# Changing a minibinder against a winged helix-turn-helix regulator

The target is a winged helix-turn-helix transcriptional regulator from Planctomycetia.

Target sequence: MKRKSKPKAACCPPPEDSPDLRPTEGPQADRELASFAKALGHVARVQIVRLLLRKNSCVCGGIVDELPLAQSTVSQHLKVLKQAGLVRGEIDGPRVCYCIEPRALRRLRALVGSL

Starting binder: QSEEERSLLNFFSNIEGSEMSEKDKLDFAKGIFAIFILFILEGDEEIERKYLKKLEKAENFYEVYSLVKRYFREVEEKRRQ

The predicted pose of the binder on its target:
């Protein structure tokens, strides 16, 4: 019997409060947007992102149970999303918890808002 | 034509005229439409799911461009019902 239940942990820390002052137009902004777009140019990765956005919290294991995808496929797509900075993964014991990277979400909205 | 539709189609015109390979144009167009669906367009969930599936099957840039136009037409038709 556990002495005390683990409190519901925020596996993804809150975003920093500092504003993002990077330009939303220009060559570097264009490259960032292209990188995000490339990462989201696959339906499976869109489905994963939509799931994480809908949960509005971390998802620890079970992503494969909520999507019609094999676990190896989900892992590959999560790696792509993580490498693009859209998703954060945190170790929680024998499993990894995933959530949307808040700074990336804010940045992406700013970049698309400048189109 | 909504501001969102105009912005998206204008951006697609820039992709079409770019020096990217045809594969890169396709991948970029898919990603941009997906971003709009996820974060900008507040469409009917059923229509959005339908178009995400169609987007997966697109094999070239022109097909994605056509899907964008069809998406907005379908959204407008539903609003008039």
């Amino acid at each position: 019997m556990k002495r005390k239940s683990k409190p519901k942990a925020a596996c993804c820390p809150p975003p920093e409060d500092s504003p993002d002052l990077r330009p939303t137009e220009g060559p570097q902004a264009d490259r960032e947007l292209a990188s995000f777009a490339k990462a989201l140019g696959h339906v499976a990765r869109v489905q994963i992102v939509r799931l994480l956005l809908r949960k509005n919290s971390c998802v620890c294991g079970g992503i494969v149970d909520e999507l019609p995808l094999a676990q190896s496929t989900v892992s590959q797509h999560l790696k792509v999303l993580k490498q693009a900075g859209l998703v954060r993964g945190e170790i929680d014991g024998p499993r990894v918890c995933y959530c949307i990277e808040p700074r990336a979400l804010r940045r992406l909205r700013a970049l698309v808002g400048s189109l | 034509q909504s501001e969102e539709e105009r912005s998206l189609l204008n951006f697609f015109s820039n992709i079409e005229g770019s020096e990217m390979s045809e594969k890169d144009k396709l991948d970029f167009a898919k990603g941009i439409f997906a971003i709009f669906i996820l974060f900008i367009l507040e469409g009917d969930e059923e229509i959005e799911r339908k178009y995400l599936k169609k987007l997966e099957k697109a094999e070239n840039f022109y097909e994605v461009y056509s899907l964008v136009k069809r998406y907005f037409r379908e959204v407008e038709e539903k609003r008039r019902q």

Every structure and outcome here is a computed prediction, and none of these binders has been made or tested.

## G31W/A34I/I40L

Problem: In the starting binder, our reference, Gly31 grazes the target's Ala37, Leu40 and Gly41, Ala34 meets Leu40, and Ile40 meets Val112. How does G31W/A34I/I40L fare?

Solution: It scores below the reference, with no reliable placement on the target. Larger side chains at 31 and 34 may crowd the binder's second helix away.

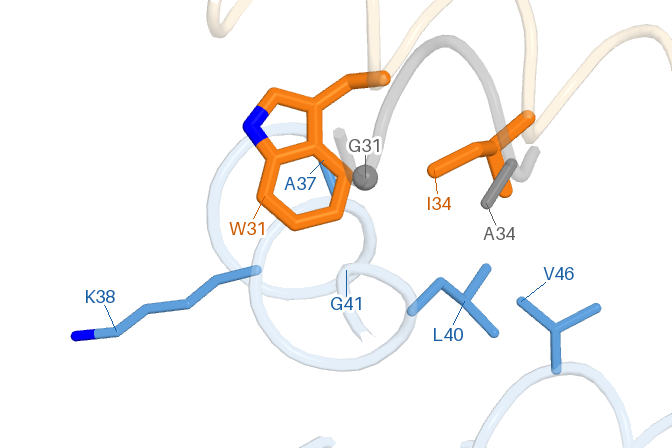
G31W and A34I near the target's Ala37, Leu40 and Gly41, with old side chains gray, new ones orange and target residues blue. Only one of the repeated predictions is pictured each time, with dashes for its possible hydrogen bonds; the description keeps to bonds found in a majority of the models.

## I35Q/I40V

Problem: The binder's Ile35, in the second helix, rests against the target's Ala37, Leu40 and Leu108, and Ile40 against Val112. What does I35Q/I40V do?

Solution: The variant scores below the reference and docks uncertainly. Glutamine's amide probably suits this oily patch poorly, though shortening residue 40 could also matter.

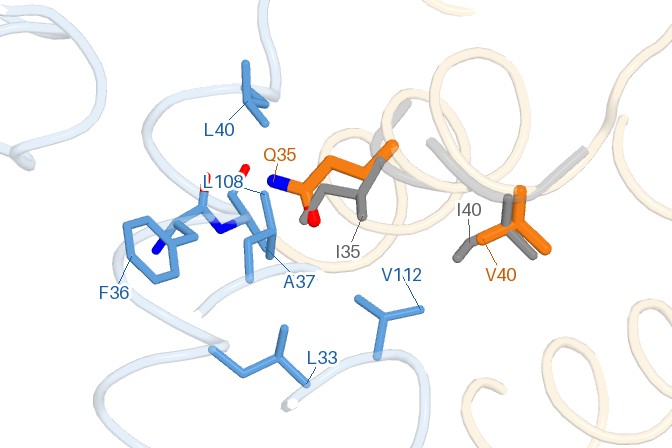
I35Q/I40V, overlaid on the reference pose, near the target's Leu40, Leu108 and Val112.

## F11Y/F39W

Problem: The binder's Phe11 touches the target's Leu33 and Leu115, while Phe39 touches Leu53, Leu105 and Leu108. What follows from F11Y/F39W?

Solution: This pair scores below the reference, leaving the binding mode unclear. Tryptophan may be too large among those leucines, or tyrosine's hydroxyl may be unwelcome.

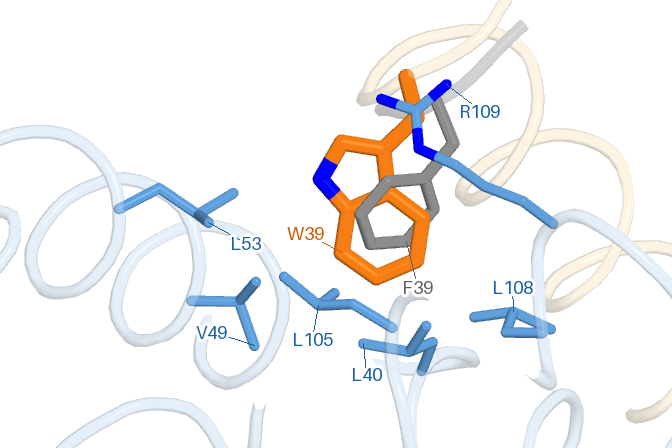
F39W near the target's Leu53, Leu105 and Leu108.

## S7R/F39L

Problem: Ser7, in the binder's first helix, hydrogen-bonds to the target's Leu115 backbone, and Phe39 sits among target leucines. How does S7R/F39L compare?

Solution: It scores far above the reference and replaces it. Arg7 bonds to the target backbone at both Val112 and Leu115, and Leu39 lies against Leu108 and Arg109. Arginine's reach and leucine's smaller bulk may both help, but their effects cannot be separated.

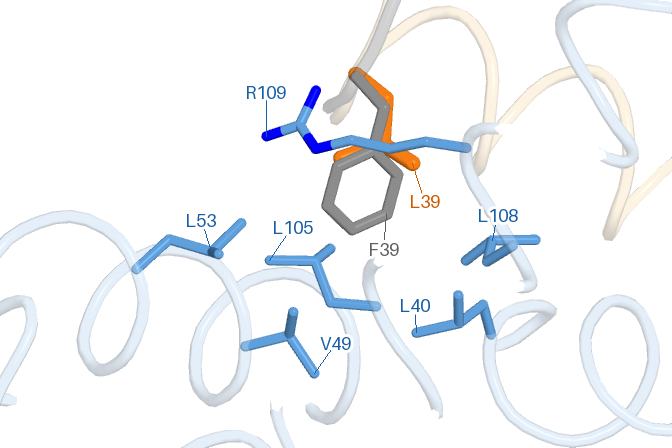
F39L near the target's Leu105, Leu108 and Arg109.

## L38A/L52R

Problem: The binder's Leu38 now contacts the target's Leu40, Val49, Arg50 and Leu53, while Leu52, in the third helix, covers Val43 and Val46. What happens with L38A/L52R?

Solution: The variant scores far below the reference, with no dependable pose. Alanine likely leaves a hollow, and arginine brings charge to a nonpolar surface.

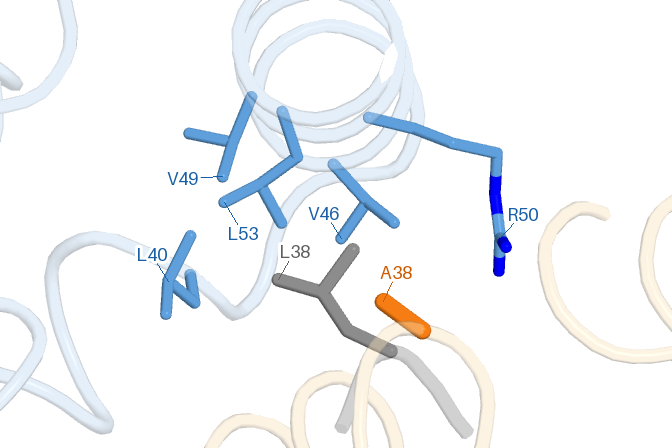
L38A, overlaid on the reference pose, near the target's Leu40, Val49, Arg50 and Leu53.

## F11W/N14K/A29G

Problem: The binder's Phe11 leans on the target's Leu115, while Asn14 and Ala29 make no lasting target contact. Where does F11W/N14K/A29G land?

Solution: It scores above the reference, and all three changes carry forward. Trp11 keeps the Leu115 contact, Lys14 and Gly29 stay off the target, and the binder's Ile35 loses touch with the target's Phe36. A broader ring may cover Leu115 better, but the contacts do not settle the cause.

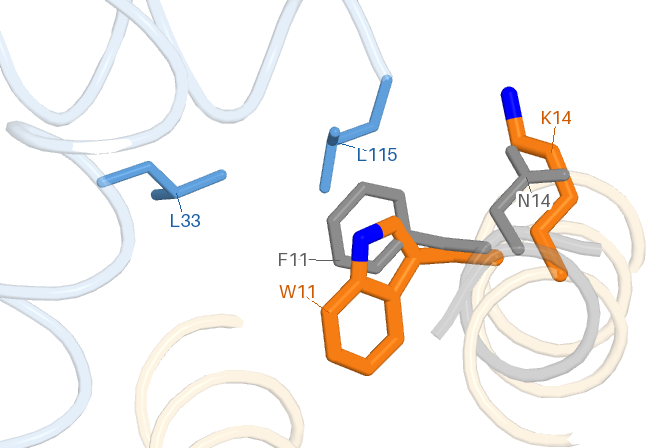
F11W and N14K, with the target's Leu33 and Leu115.

## I35K/L52M

Problem: The binder's Ile35 nestles among the target's Ala37, Leu40, Leu108 and Val112, and Leu52 meets Val43 and Val46. What does I35K/L52M bring?

Solution: It scores far below the reference, and its placement is unreliable. Methionine remains nonpolar, so burying lysine's charge is the likelier problem.

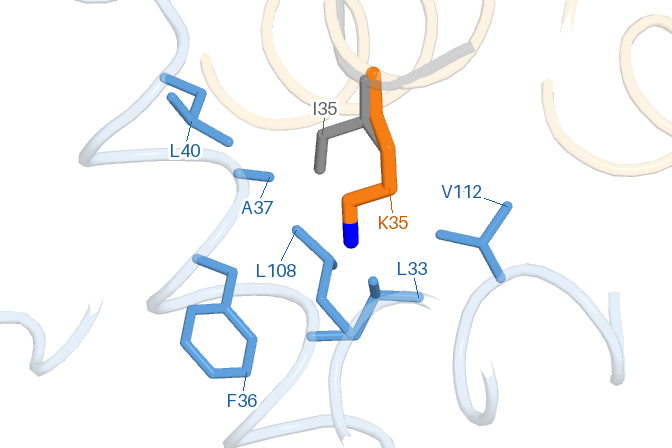
I35K, overlaid on the reference pose, near the target's Ala37, Leu40, Leu108 and Val112.

## F28R/I40W

Problem: The binder's Phe28 lies over the target's Leu33, Ala34 and Ala37, and Ile40 touches Val112. How does F28R/I40W perform?

Solution: This variant scores far below the reference, without a convincing complex. Arginine may be a poor cover for that nonpolar face, and tryptophan may overfill position 40.

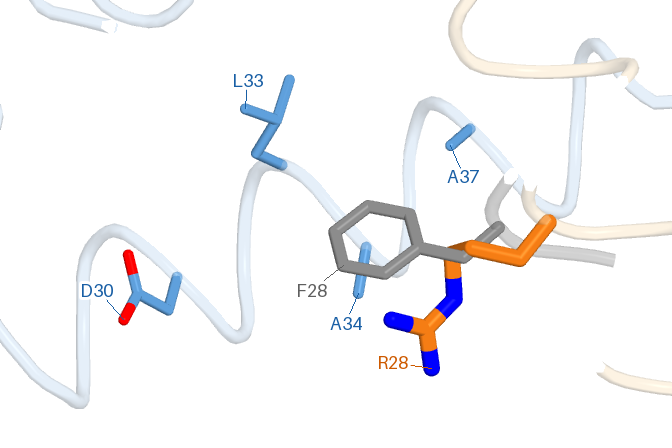
F28R near the target's Asp30, Leu33, Ala34 and Ala37.

## I35K/F36L

Problem: The binder's Ile35 and Phe36 share the target's Val112, and Phe36 also reaches Leu115. What comes of I35K/F36L?

Solution: The pair scores far below the reference and docks uncertainly. Lys35 has now accompanied large drops with different partners, which points toward it and leaves the effect of Leu36 unknown.

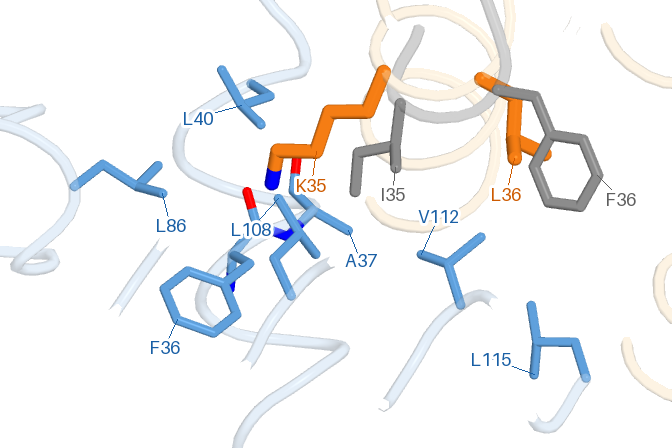
I35K/F36L, overlaid on the reference pose, near the target's Leu40, Leu108, Val112 and Leu115.

## L38F/E56R

Problem: The binder's Leu38 fits among the target's Leu40, Val49, Arg50 and Leu53, while Glu56 rests against Val43. What does L38F/E56R change?

Solution: With both changes the binder scores far below the reference and has no trustworthy pose. A rigid ring may not fit leucine's space, or the charge reversal may cost.

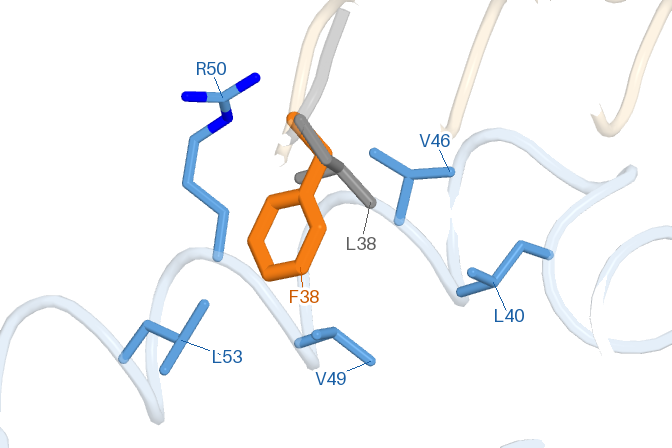
L38F near the target's Leu40, Val49, Arg50 and Leu53.

## E45K/E56D

Problem: The binder's Glu45 forms a salt bridge with the target's Arg54, and Glu56 touches Val43. What is the effect of E45K/E56D?

Solution: It scores about level with the reference, which stays. Lys45 gives up the bridge, while Asp56 still meets Val43. That bridge appears dispensable, unless the changes offset each other.

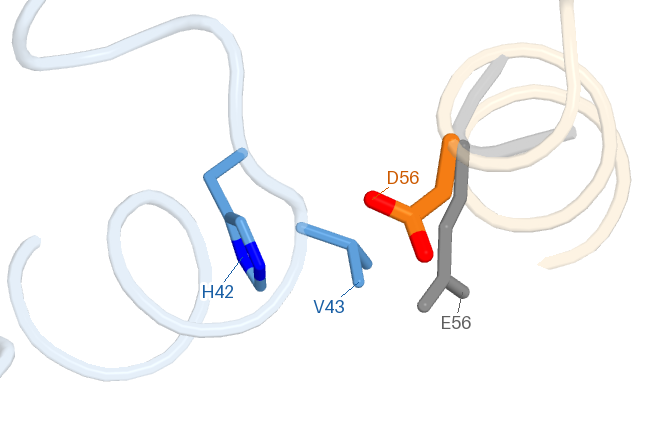
E56D beside the target's His42 and Val43.

## I35R/I37Q

Problem: The binder's Ile35 occupies the target's patch around Leu40 and Leu108, while Ile37 only brushes Arg50. How does I35R/I37Q do?

Solution: It scores far below the reference, with its position unresolved. Like glutamine and lysine, arginine probably lacks polar partners at 35, though Gln37 may contribute.

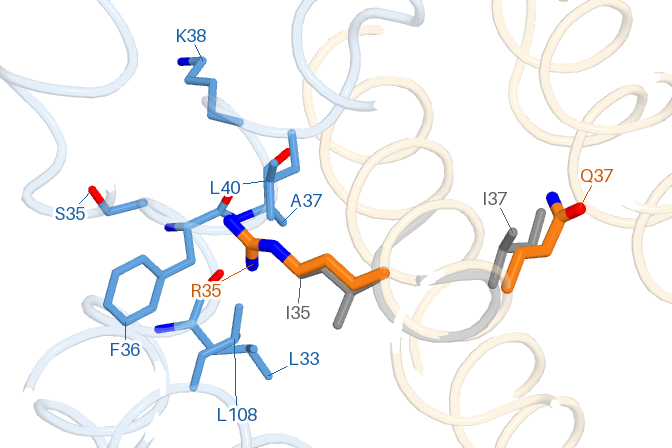
I35R/I37Q, overlaid on the reference pose, near the target's Ala37, Leu40 and Leu108.

## I37S/E48N/E56K

Problem: The binder's Ile37 skims the target's Arg50, Glu48 forms a salt bridge with that arginine, and Glu56 meets Val43. What results from I37S/E48N/E56K?

Solution: The variant scores far below the reference. Ser37 still skims Arg50, but the bridge disappears and Lys56 only grazes Val43. Binder residues Trp11 and Ala34 gain contacts, while Arg7 loses its hydrogen bond and Phe36 leaves the target's Leu115. Removing negative charge near a basic surface plausibly weakens predicted binding.

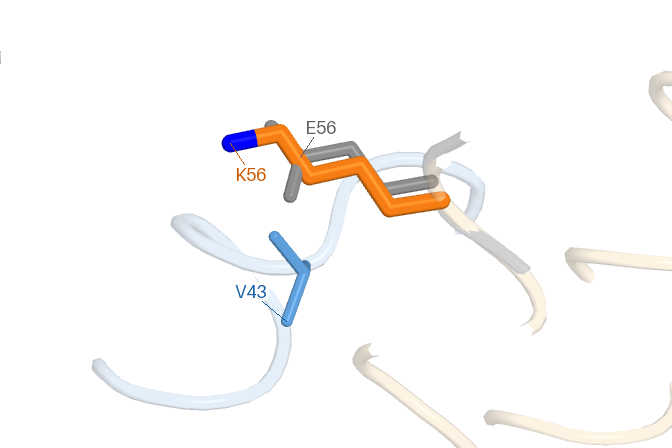
E56K beside the target's Val43.

## S13R/A34G/E59K

Problem: The binder's Ala34 lightly touches the target's Leu40 and Val46, while Ser13 and the loop residue Glu59 have no stable target contact. How about S13R/A34G/E59K?

Solution: It scores far below the reference. Gly34 only grazes the target's Val46, and Arg13 and Lys59 remain unengaged. The binder's Trp11 gains Leu33 and its Leu39 backbone bonds to Arg109, but Phe36 loses Leu115. These shifts hardly explain the drop; glycine may loosen the helix, or added positive charge may be unfavorable.

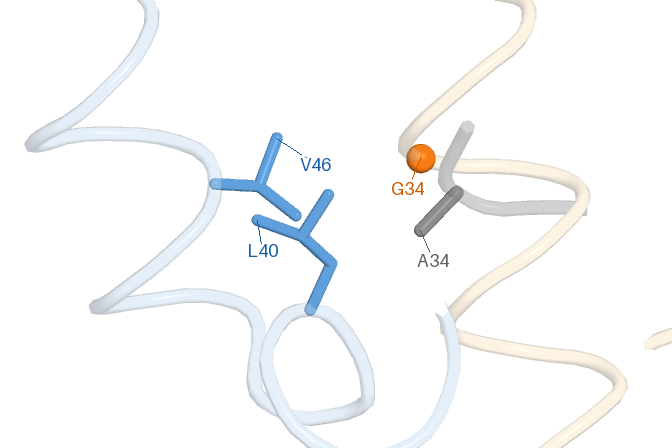
A34G near the target's Leu40 and Val46.

## R7Y/L39M

Problem: The binder's Arg7 hydrogen-bonds to the target's Val112 backbone, and Leu39 contacts Leu105, Leu108 and Arg109. Where does R7Y/L39M fall?

Solution: This pair scores far below the reference. Tyr7 merely brushes the target's Leu111 and Val112, and Met39 keeps only Arg109. The binder's Trp11 gains Leu33, but Phe28 loses it and Ile35 loses Val112. The missing hydrogen bond and looser packing probably both count.

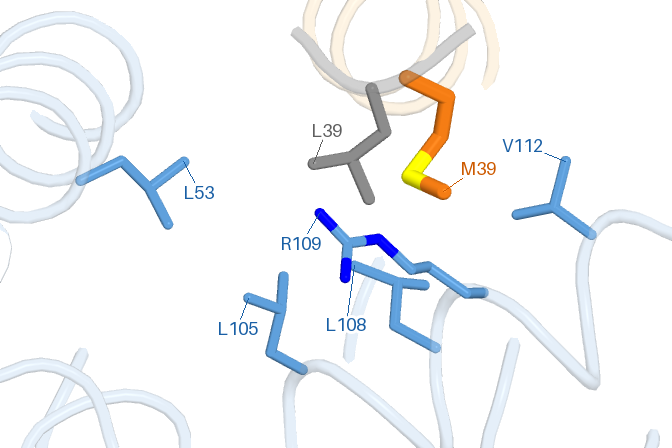
L39M near the target's Leu105, Leu108 and Arg109.

## R7I/W11T

Problem: The binder's Arg7 and Trp11 hold the target's C-terminal end, through the Val112 backbone and Leu115 respectively. What does R7I/W11T do?

Solution: It scores below the reference. Ile7 settles against the target's Leu115, which Thr11 scarcely reaches, and the binder's Ile35 loses Val112. The new nonpolar contact apparently cannot replace both the hydrogen bond and the ring.

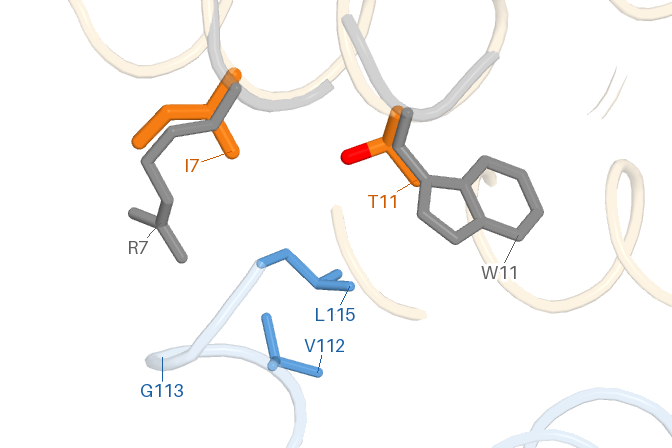
R7I/W11T near the target's Val112, Gly113 and Leu115.

## R7L/F36N/L38V

Problem: The binder's Arg7 bonds to the target's Val112, Phe36 covers Val112 and Leu115, and Leu38 reaches Val49 and its neighbors. How does R7L/F36N/L38V fare?

Solution: The variant scores far below the reference, with no credible docking. Leucine's side chain cannot hydrogen-bond, asparagine is polar and valine is short, so any of them could be responsible.

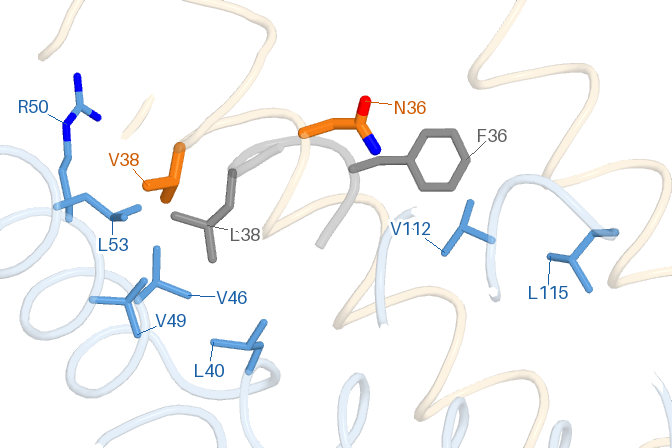
L38V and F36N near the target's Val49, Leu53, Val112 and Leu115.

## F28L/G31F/F36H

Problem: The binder's Phe28 and Gly31 both border the target's Ala37, and Phe36 meets Val112 and Leu115. What happens with F28L/G31F/F36H?

Solution: It scores far below the reference, and the pose is uncertain. Phe31, like tryptophan earlier, may lack room, while the other changes reduce nonpolar surface.

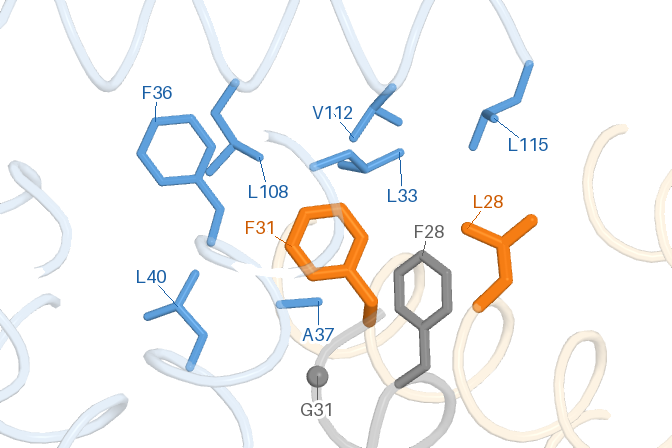
G31F and F28L near the target's Leu33, Ala37 and Leu40.

## What the predictions favor

The best design combines S7R/F39L with F11W/N14K/A29G. It scores far above the start and has a confidently modelled interface.

Final binder: QSEEERRLLNWFSKIEGSEMSEKDKLDFGKGIFAIFILLILEGDEEIERKYLKKLEKAENFYEVYSLVKRYFREVEEKRRQ

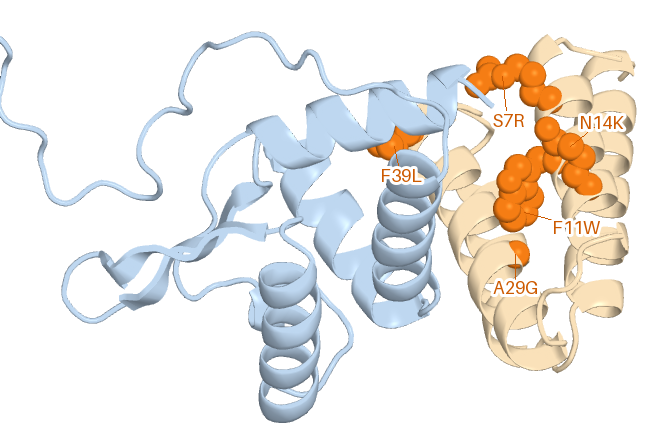
The final complex, with the target pale blue, the binder pale orange and side chains that differ from the start as orange spheres.

Because changes came in groups, each position's preference is an inference. The predictions favor a nonpolar second helix: Phe28 and Ile32 over the target's Leu33 and Ala37, Ile35 against Leu40 and Leu108, and Phe36 and Ile40 at Val112. Medium-sized leucines suit binder positions 38 and 39, facing the target's Val49 and Leu53, and Leu105 and Leu108, respectively.

Around that core, they favor the binder's Arg7 for the target's Val112 backbone, Trp11 for Leu115, and Leu52 for Val43 and Val46. Acidic residues at binder positions 48, opposite the target's Arg50, and 56 look worth keeping, while Glu45 seems less important.

The clearest thing to avoid is a polar or charged side chain at binder position 35. The predictions also lean against bulk at 31, resizing Leu38, replacing Arg7 or the phenylalanines at 28 and 36, and positive charge at 56.